# Mutations at the interface between a minibinder and xanthine phosphoribosyltransferase

The target is xanthine phosphoribosyltransferase from Chloroflexota, an enzyme of purine salvage. Its binding site combines a helical surface with a strand and neighbouring loops, and presents aromatic, aliphatic, polar and charged side chains. All structures and binding effects described here are computed predictions, not laboratory measurements.

Target sequence: MRQEVLTWMDVDKLVDELLPQIRGSFDSMLMITRGGLVPGGILAEALDIRHVLTAAVRFPEMEEKMLAWPTFLQFPEDELLRGRRVLIVDDVWGSARTINTVRGRVESAGSYPAVAVLHYKPAESLFKSKKPDYFAAVTDAFIVYPWETHRKMTDVRLVEPLPS

Starting binder sequence: SRLERELAKTRRAIRKVRKHLEGFIAHPDESGMSDQDFQVNVDNTRELLGDLQAMAASLEAQIAAQQ

The 67-residue binder consists of two helices joined by a loop. Its first helix lies against target residues E64, L67 and W69. Its second helix meets W69 and F72, crosses the target helix bearing N100, T101 and R105, and reaches the target loop from L126 to K130. Each trial mutates the working design, meaning the best binder so far, and is judged against it.

## Trial 1: F to L at position 24 and D to N at position 51

In the binder's first helix, F24 rests against target W69. In the second, D51 hydrogen bonds to the backbone of target K128 and S129 and to the S129 side chain. All told, the variant is predicted to bind more weakly, and the starting design stays.

No reliable bound structure emerges, so contacts cannot explain the result. One possibility is that a neutral amide holds the loop backbone less well than a carboxylate does.

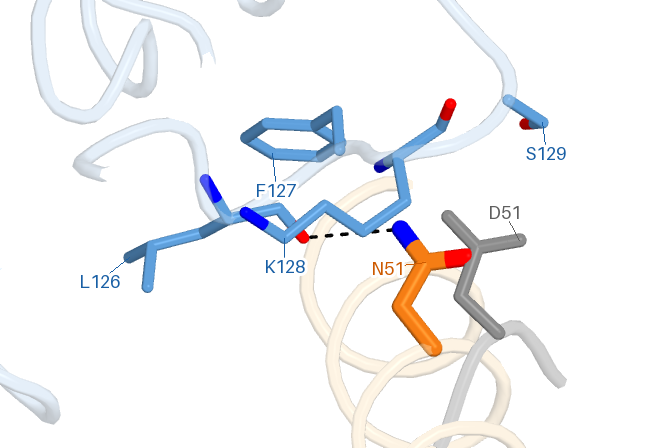
D to N at position 51, with the old side chain in gray, the new one in orange, and target L126, F127, K128 and S129 in blue. Only one of the repeated predictions is pictured each time, with dashes for its possible hydrogen bonds; some don't hold up in repeat predictions, and the text doesn't count them.

## Trial 2: F to R at position 24 and N to L at position 44

Binder F24 contacts target W69, while N44, midway along the second helix, hydrogen bonds to target T101 and the N100 backbone and touches F127. Compared with the working design, the binder carrying both mutations shows a large gain in predicted affinity. Both are carried forward.

R24 still lies on W69, and L44 fits against N100, T101 and F127. Elsewhere, binder A13 reaches target M66, and binder Q36 engages target S108. Leucine plausibly suits the nonpolar face of F127 better than an amide does, although the two mutations cannot be credited separately.

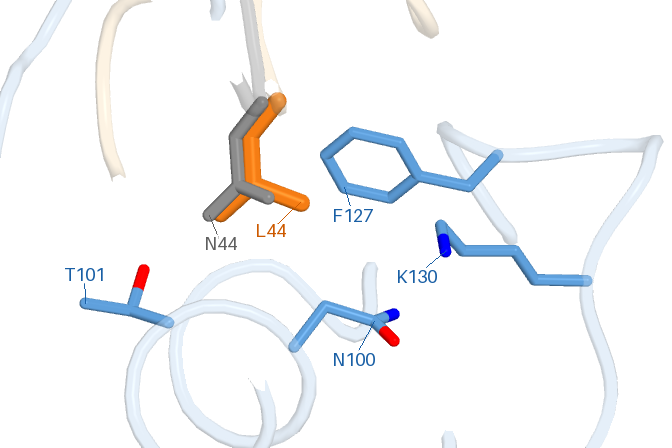
N to L at position 44, beside target N100, T101, F127 and K130.

## Trial 3: N to Q at position 41

N41, in the binder's second helix, touches target W69. In the modelled complex, the variant binds more favorably than the working design and replaces it.

Q41 keeps the W69 contact, adds target P70, and hydrogen bonds to target R97 and T101. The extra methylene probably brings the amide within reach of these partners, outweighing the contacts lost between binder M33 and target W69 and between binder D51 and target F127.

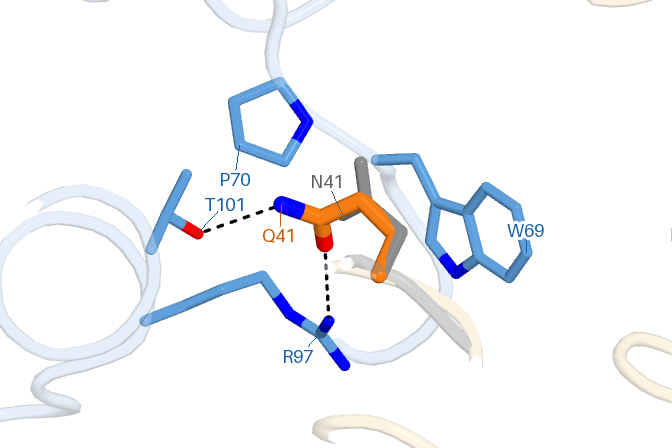
N to Q at position 41, among target W69, P70, R97 and T101.

## Trial 4: E to M at position 47 and L to A at position 48

Further along the second helix, binder E47 forms a salt bridge with target K130, and binder L48 leans on target L126 and F127. The variant's predicted affinity decreases, and neither mutation is kept.

M47 lies against F127 and K130 without a charge pair, while A48 reaches only F127. Binder H20 also loses contact with target W69. Reduced nonpolar coverage of the loop is a plausible cause, though the change at position 47 may contribute.

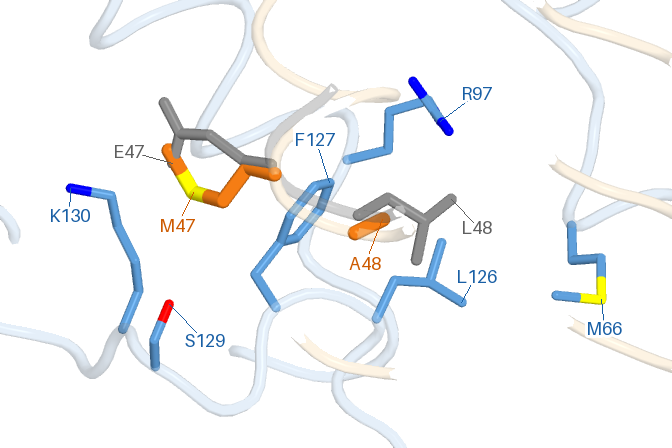
L to A at position 48 and E to M at position 47, near target L126, F127, S129 and K130.

## Trial 5: R to V at position 24 and M to Y at position 55

Binder R24 lies on target W69, and M55, late in the second helix, touches target K128. Computed affinity after these mutations is reduced, so the working design stands.

V24 still meets W69, but Y55 finds no lasting partner. Binder L21 and V42 lose W69 as M33 regains it, and binder L48 trades target F127 for M66. The loss may reflect rearranged packing around W69, a rigid ring replacing flexible methionine beside K128, or both.

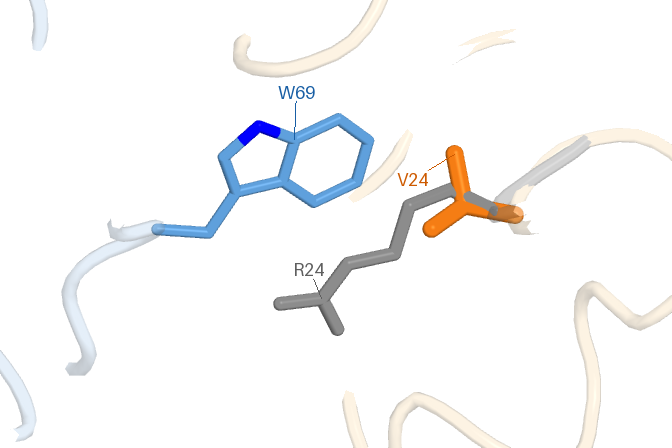
R to V at position 24, next to target W69.

## Trial 6: Q to W at position 41 and D to S at position 51

Binder Q41 links target W69 and P70 with R97 and T101, while binder D51 hydrogen bonds to target K128 and S129. The variant is expected to bind far more weakly than the working design and is dropped.

W41 retains only W69, and S51 bonds to the backbone of target L126 and K128. In the binder's first helix, H20 loses its hydrogen bond to target L67, and both H20 and L21 leave W69. The bulky indole may disturb this region while sacrificing glutamine's hydrogen bonds, but the serine could share the blame.

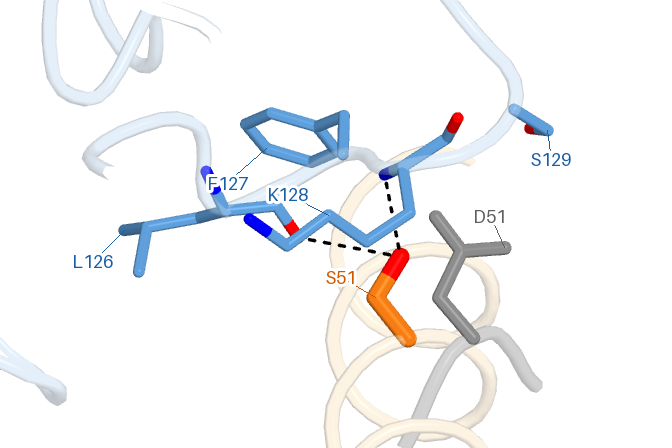
D to S at position 51, alongside target L126, F127, K128 and S129.

## Trial 7: F to V at position 38

F38, early in the binder's second helix, sits against target W69. Overall, the variant is predicted to bind much more weakly, and F38 stays.

V38 only grazes W69. Binder L21 also loses that contact, and binder Q36 loses its hydrogen bond to the target S108 backbone. This single mutation shows that position 38 matters, probably because valine is too short to complete the nonpolar enclosure around the tryptophan.

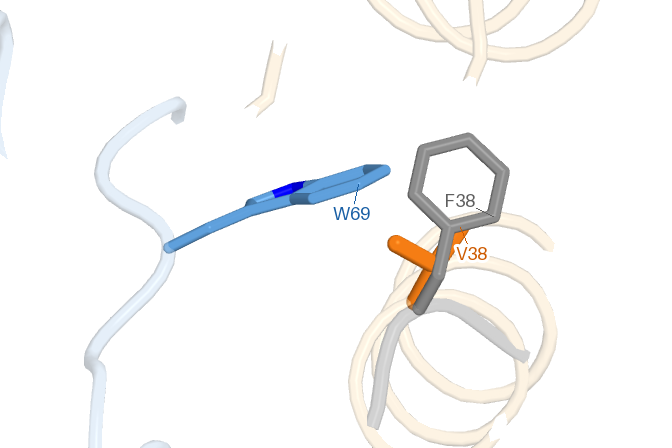
F to V at position 38, facing target W69.

## Trial 8: L to E at position 44

Binder L44 contacts target N100 and F127. Relative to the working design, the glutamate variant shows a loss of predicted affinity and is set aside.

E44 touches N100 but no longer F127, and binder Q41 loses its hydrogen bond to target R97. New contacts from binder M33 and V40 do not compensate. A carboxylate is costly to remove from water and is likely a poor partner for the aromatic ring.

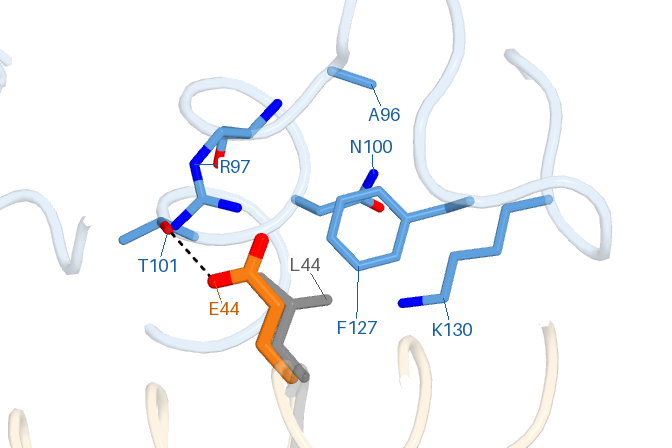
L to E at position 44, near target R97, N100, T101 and F127.

## Trial 9: H to Y at position 20 and L to F at position 44

In the first helix, binder H20 hydrogen bonds to the target L67 backbone and touches L67 and W69. Binder L44 meets target N100 and F127. In the modelling, the variant binds far less favorably than the working design, which is retained.

The variant's placement is too uncertain to assign contacts. Both side chains grow, so crowding is possible at either site, and tyrosine may be unable to reproduce histidine's hydrogen bond.

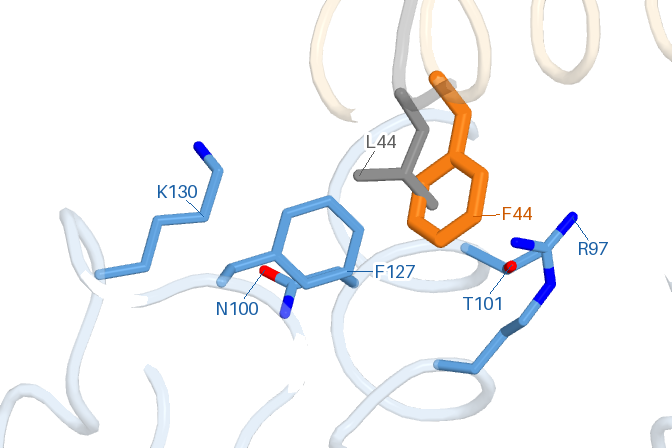
L to F at position 44, with target R97, N100, T101, F127 and K130.

## Trial 10: Q to W at position 36

Near the start of the second helix, binder Q36 lies against target R105 and S108 and hydrogen bonds to both, including the S108 backbone. The variant's computed affinity falls, and Q36 remains.

W36 keeps only a packing contact with S108. The indole apparently cannot replace a flexible amide that both donates and accepts hydrogen bonds at this polar patch.

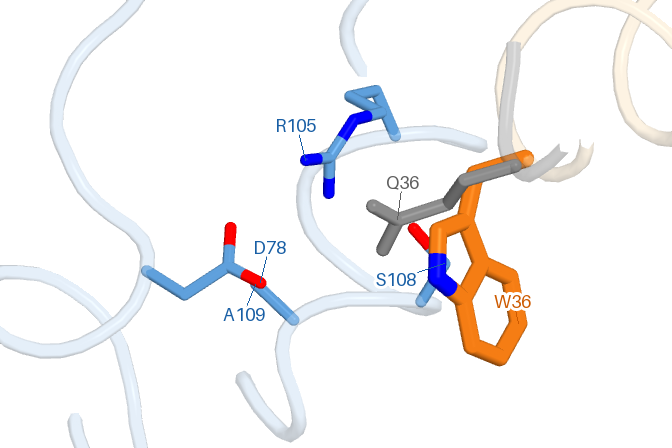
Q to W at position 36, beside target D78, R105, S108 and A109.

## Trial 11: R to K at position 24 and E to T at position 47

Binder R24 rests on target W69, and binder E47 pairs with the charge of target K130. Predicted affinity after these mutations is improved, and the variant becomes the working design.

K24 maintains the W69 contact, and T47 sits against K130. The salt bridge therefore appears dispensable, perhaps because exposed charge pairs compete with water. The contacts do not explain the gain or reveal which mutation supplies it.

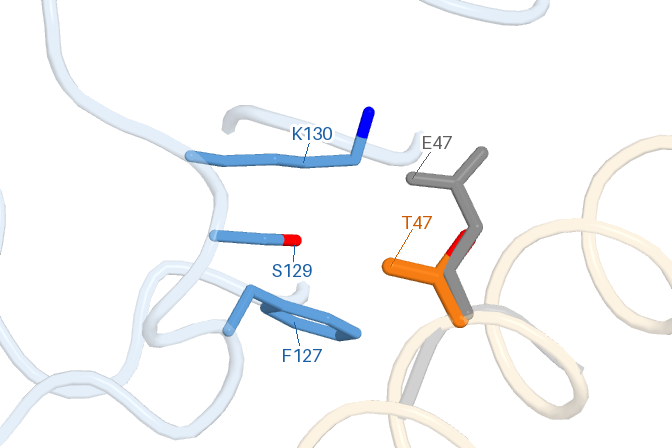
E to T at position 47, near target F127, S129 and K130.

## Trial 12: Q to I at position 41 and L to D at position 44

Binder Q41 touches target W69 and P70 and hydrogen bonds to R97 and T101, while binder L44 covers target N100, T101 and F127. Binding is expected to be much weaker than for the working design, and both mutations are discarded.

No dependable complex is obtained. On chemical grounds, isoleucine cannot make glutamine's side-chain hydrogen bonds, and aspartate introduces the charge that glutamate brings in trial 8.

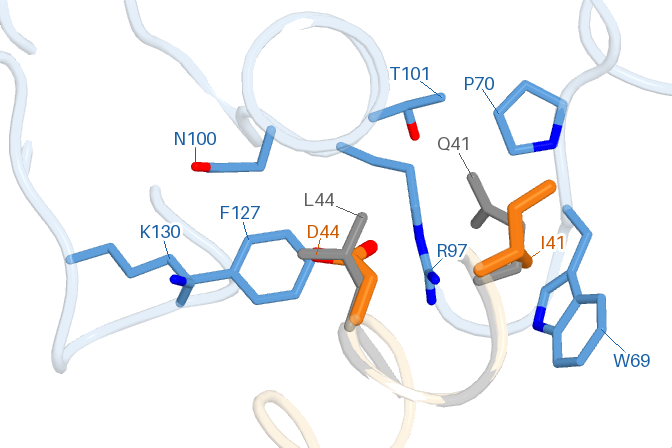
Q to I at position 41 and L to D at position 44, overlaid on the earlier design's pose near target W69, R97, T101 and F127.

## Trial 13: V to H at position 40 and M to T at position 55

In the second helix, binder V40 nestles against target T101 and G104, and binder M55 reaches target K128. Taken together, the mutations are predicted to weaken binding, and neither is adopted.

H40 only brushes target G104 and R105, and T55 makes no consistent contact. Binder Q36 loses its hold on R105 and the target S108 backbone, although binder T47 gains target F127. Histidine may fit poorly where the helices approach closely, and threonine may be too short for K128.

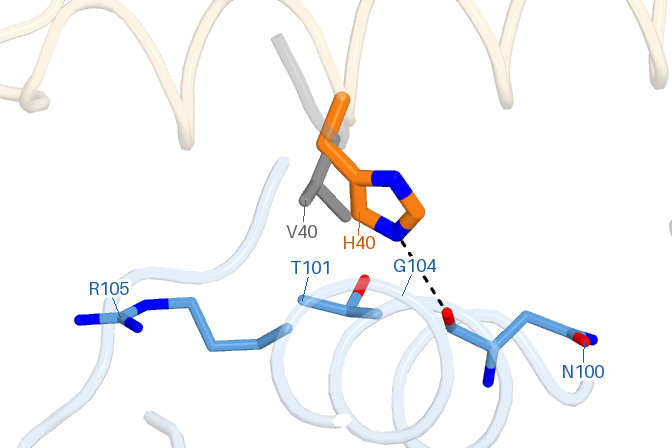
V to H at position 40, opposite target N100, T101, G104 and R105.

## Trial 14: K to A at position 16 and L to K at position 44

K16, in the binder's first helix, forms a salt bridge with target E64, and binder L44 contacts target N100, T101 and F127. Against the working design, the variant shows a large loss of predicted affinity and is not kept.

Its bound arrangement is unresolved. Alanine cannot form the salt bridge, and lysine would put a charge beside F127, so either mutation could be responsible.

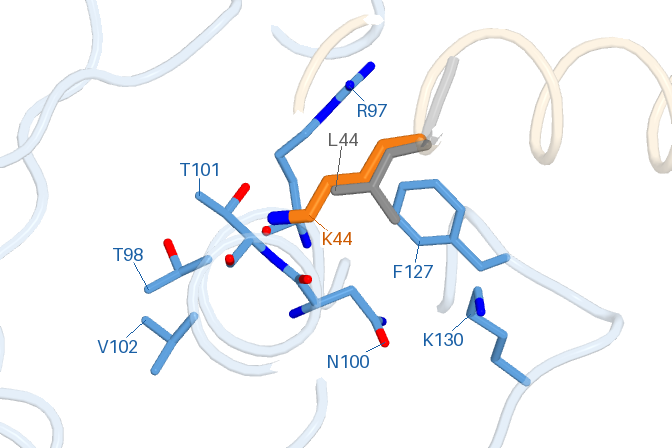
L to K at position 44, superimposed on the earlier design's pose near target R97, N100, T101 and F127.

## Trial 15: V to Y at position 42 and T to L at position 45

In the middle of the second helix, binder V42 touches target W69, and binder T45 hydrogen bonds to target W69 and R97. In the computed complex, the variant binds far less favorably, leaving the working design unchanged.

Y42 has no stable target contact, and L45 meets W69 without either hydrogen bond. Binder L21 and F38 also lose W69. The larger side chains probably disrupt the close fit around the tryptophan, in addition to removing threonine's hydroxyl.

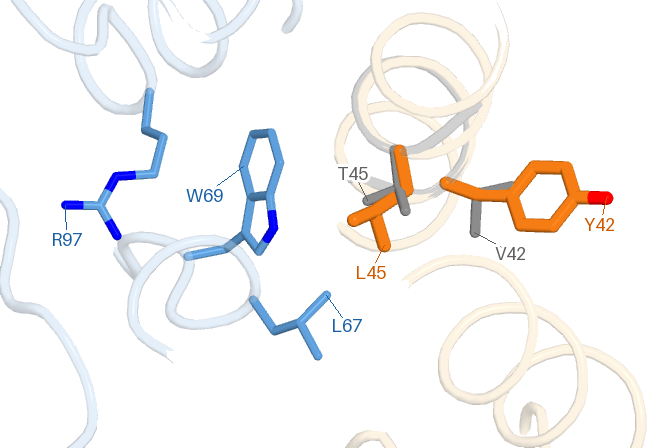
T to L at position 45 and V to Y at position 42, near target L67, W69 and R97.

## Trial 16: L to N at position 21 and L to F at position 44

Binder L21 meets target W69 from the first helix, while binder L44 lies on target N100, T101 and F127. The variant's predicted affinity drops sharply, and both leucines stay.

N21 still touches W69, and F44 contacts target R97, N100 and F127. Binder K24, I25 and V40 gain contacts, whereas V42 loses W69 and Q36 loses its packing against target S108. These mixed changes do not clearly explain the size of the loss. A polar amide beside W69 may be unfavorable, and phenylalanine may be oversized, consistent with trial 9.

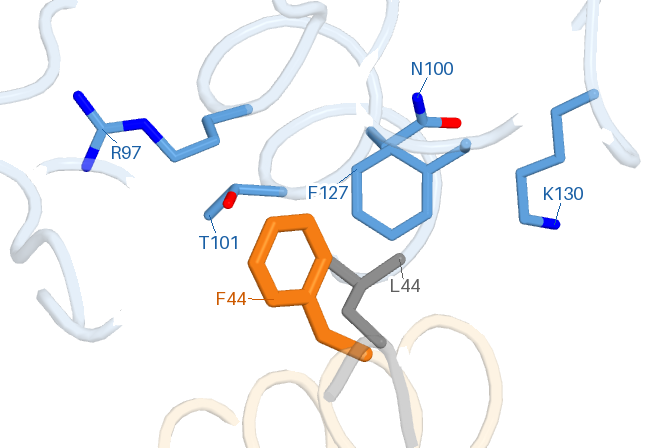
L to F at position 44, among target R97, N100, T101, F127 and K130.

## Trial 17: K to A at position 24 and Q to R at position 36

Binder K24 contacts target W69, and binder Q36 hydrogen bonds to target R105 and S108. Modelled affinity after these mutations is lower, so the working design is retained.

A24 still touches W69. R36 contacts S108 and forms a salt bridge with target D78, but lacks glutamine's hydrogen bonds and sits close to the positive charge of R105. Binder Q41 also loses its bond to target R97. Repulsion and lost hydrogen bonds may outweigh the new charge pair, though the shortened residue 24 could contribute.

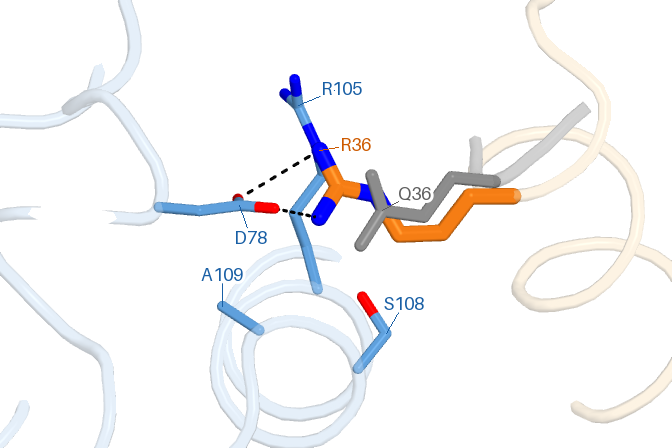
Q to R at position 36, next to target D78, R105, S108 and A109.

## The final design

The best design is the variant from trial 11, which is predicted to bind far more strongly than the starting binder. Its net mutations are F to K at position 24, N to Q at position 41, N to L at position 44 and E to T at position 47, and its interface is modelled with confidence.

Final binder sequence: SRLERELAKTRRAIRKVRKHLEGKIAHPDESGMSDQDFQVQVDLTRTLLGDLQAMAASLEAQIAAQQ

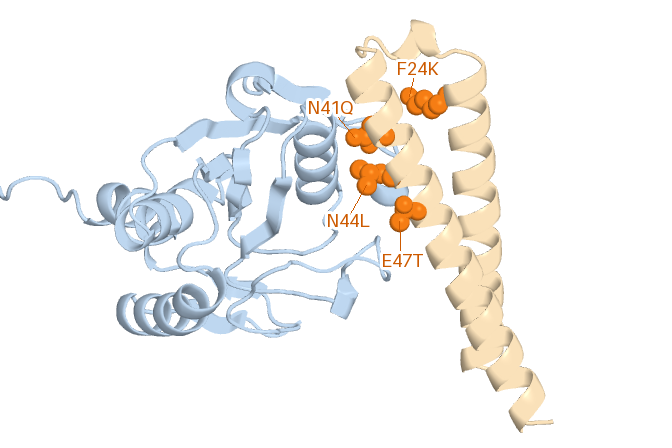
The whole final complex, with the target in pale blue, the binder in pale orange, and side chains that differ from the start as orange spheres.

## What this target wants from a binder

The predictions favor a close, largely nonpolar enclosure around target W69, built from binder L21, M33, F38 and V42 together with K24. The evidence is clearest for F38, where shrinking the ring to valine is very costly on its own. Beside this cluster, they favor neutral hydrogen-bonding groups: binder Q41 reaches target R97 and T101, and binder T45 bonds to target W69 and R97. Binder Q36 likewise suits target R105 and S108, and variants with tryptophan or arginine there fare worse.

Against the target helix and F127, the preferred binder side chains are aliphatic: V40, L44 and L48. Every variant with a charged or aromatic residue at position 44 loses predicted affinity, although only glutamate is tested alone. At the edges, the predictions support keeping binder K16 for target E64, H20 for the target L67 backbone, D51 for target K128 and S129, and M55 for target K128, all on the evidence of paired mutations. Position 47 does not need a salt bridge. Overall, the predictions argue against placing charge at position 44, thinning the packing around target W69, or exchanging well-placed hydrogen bonds for bulk.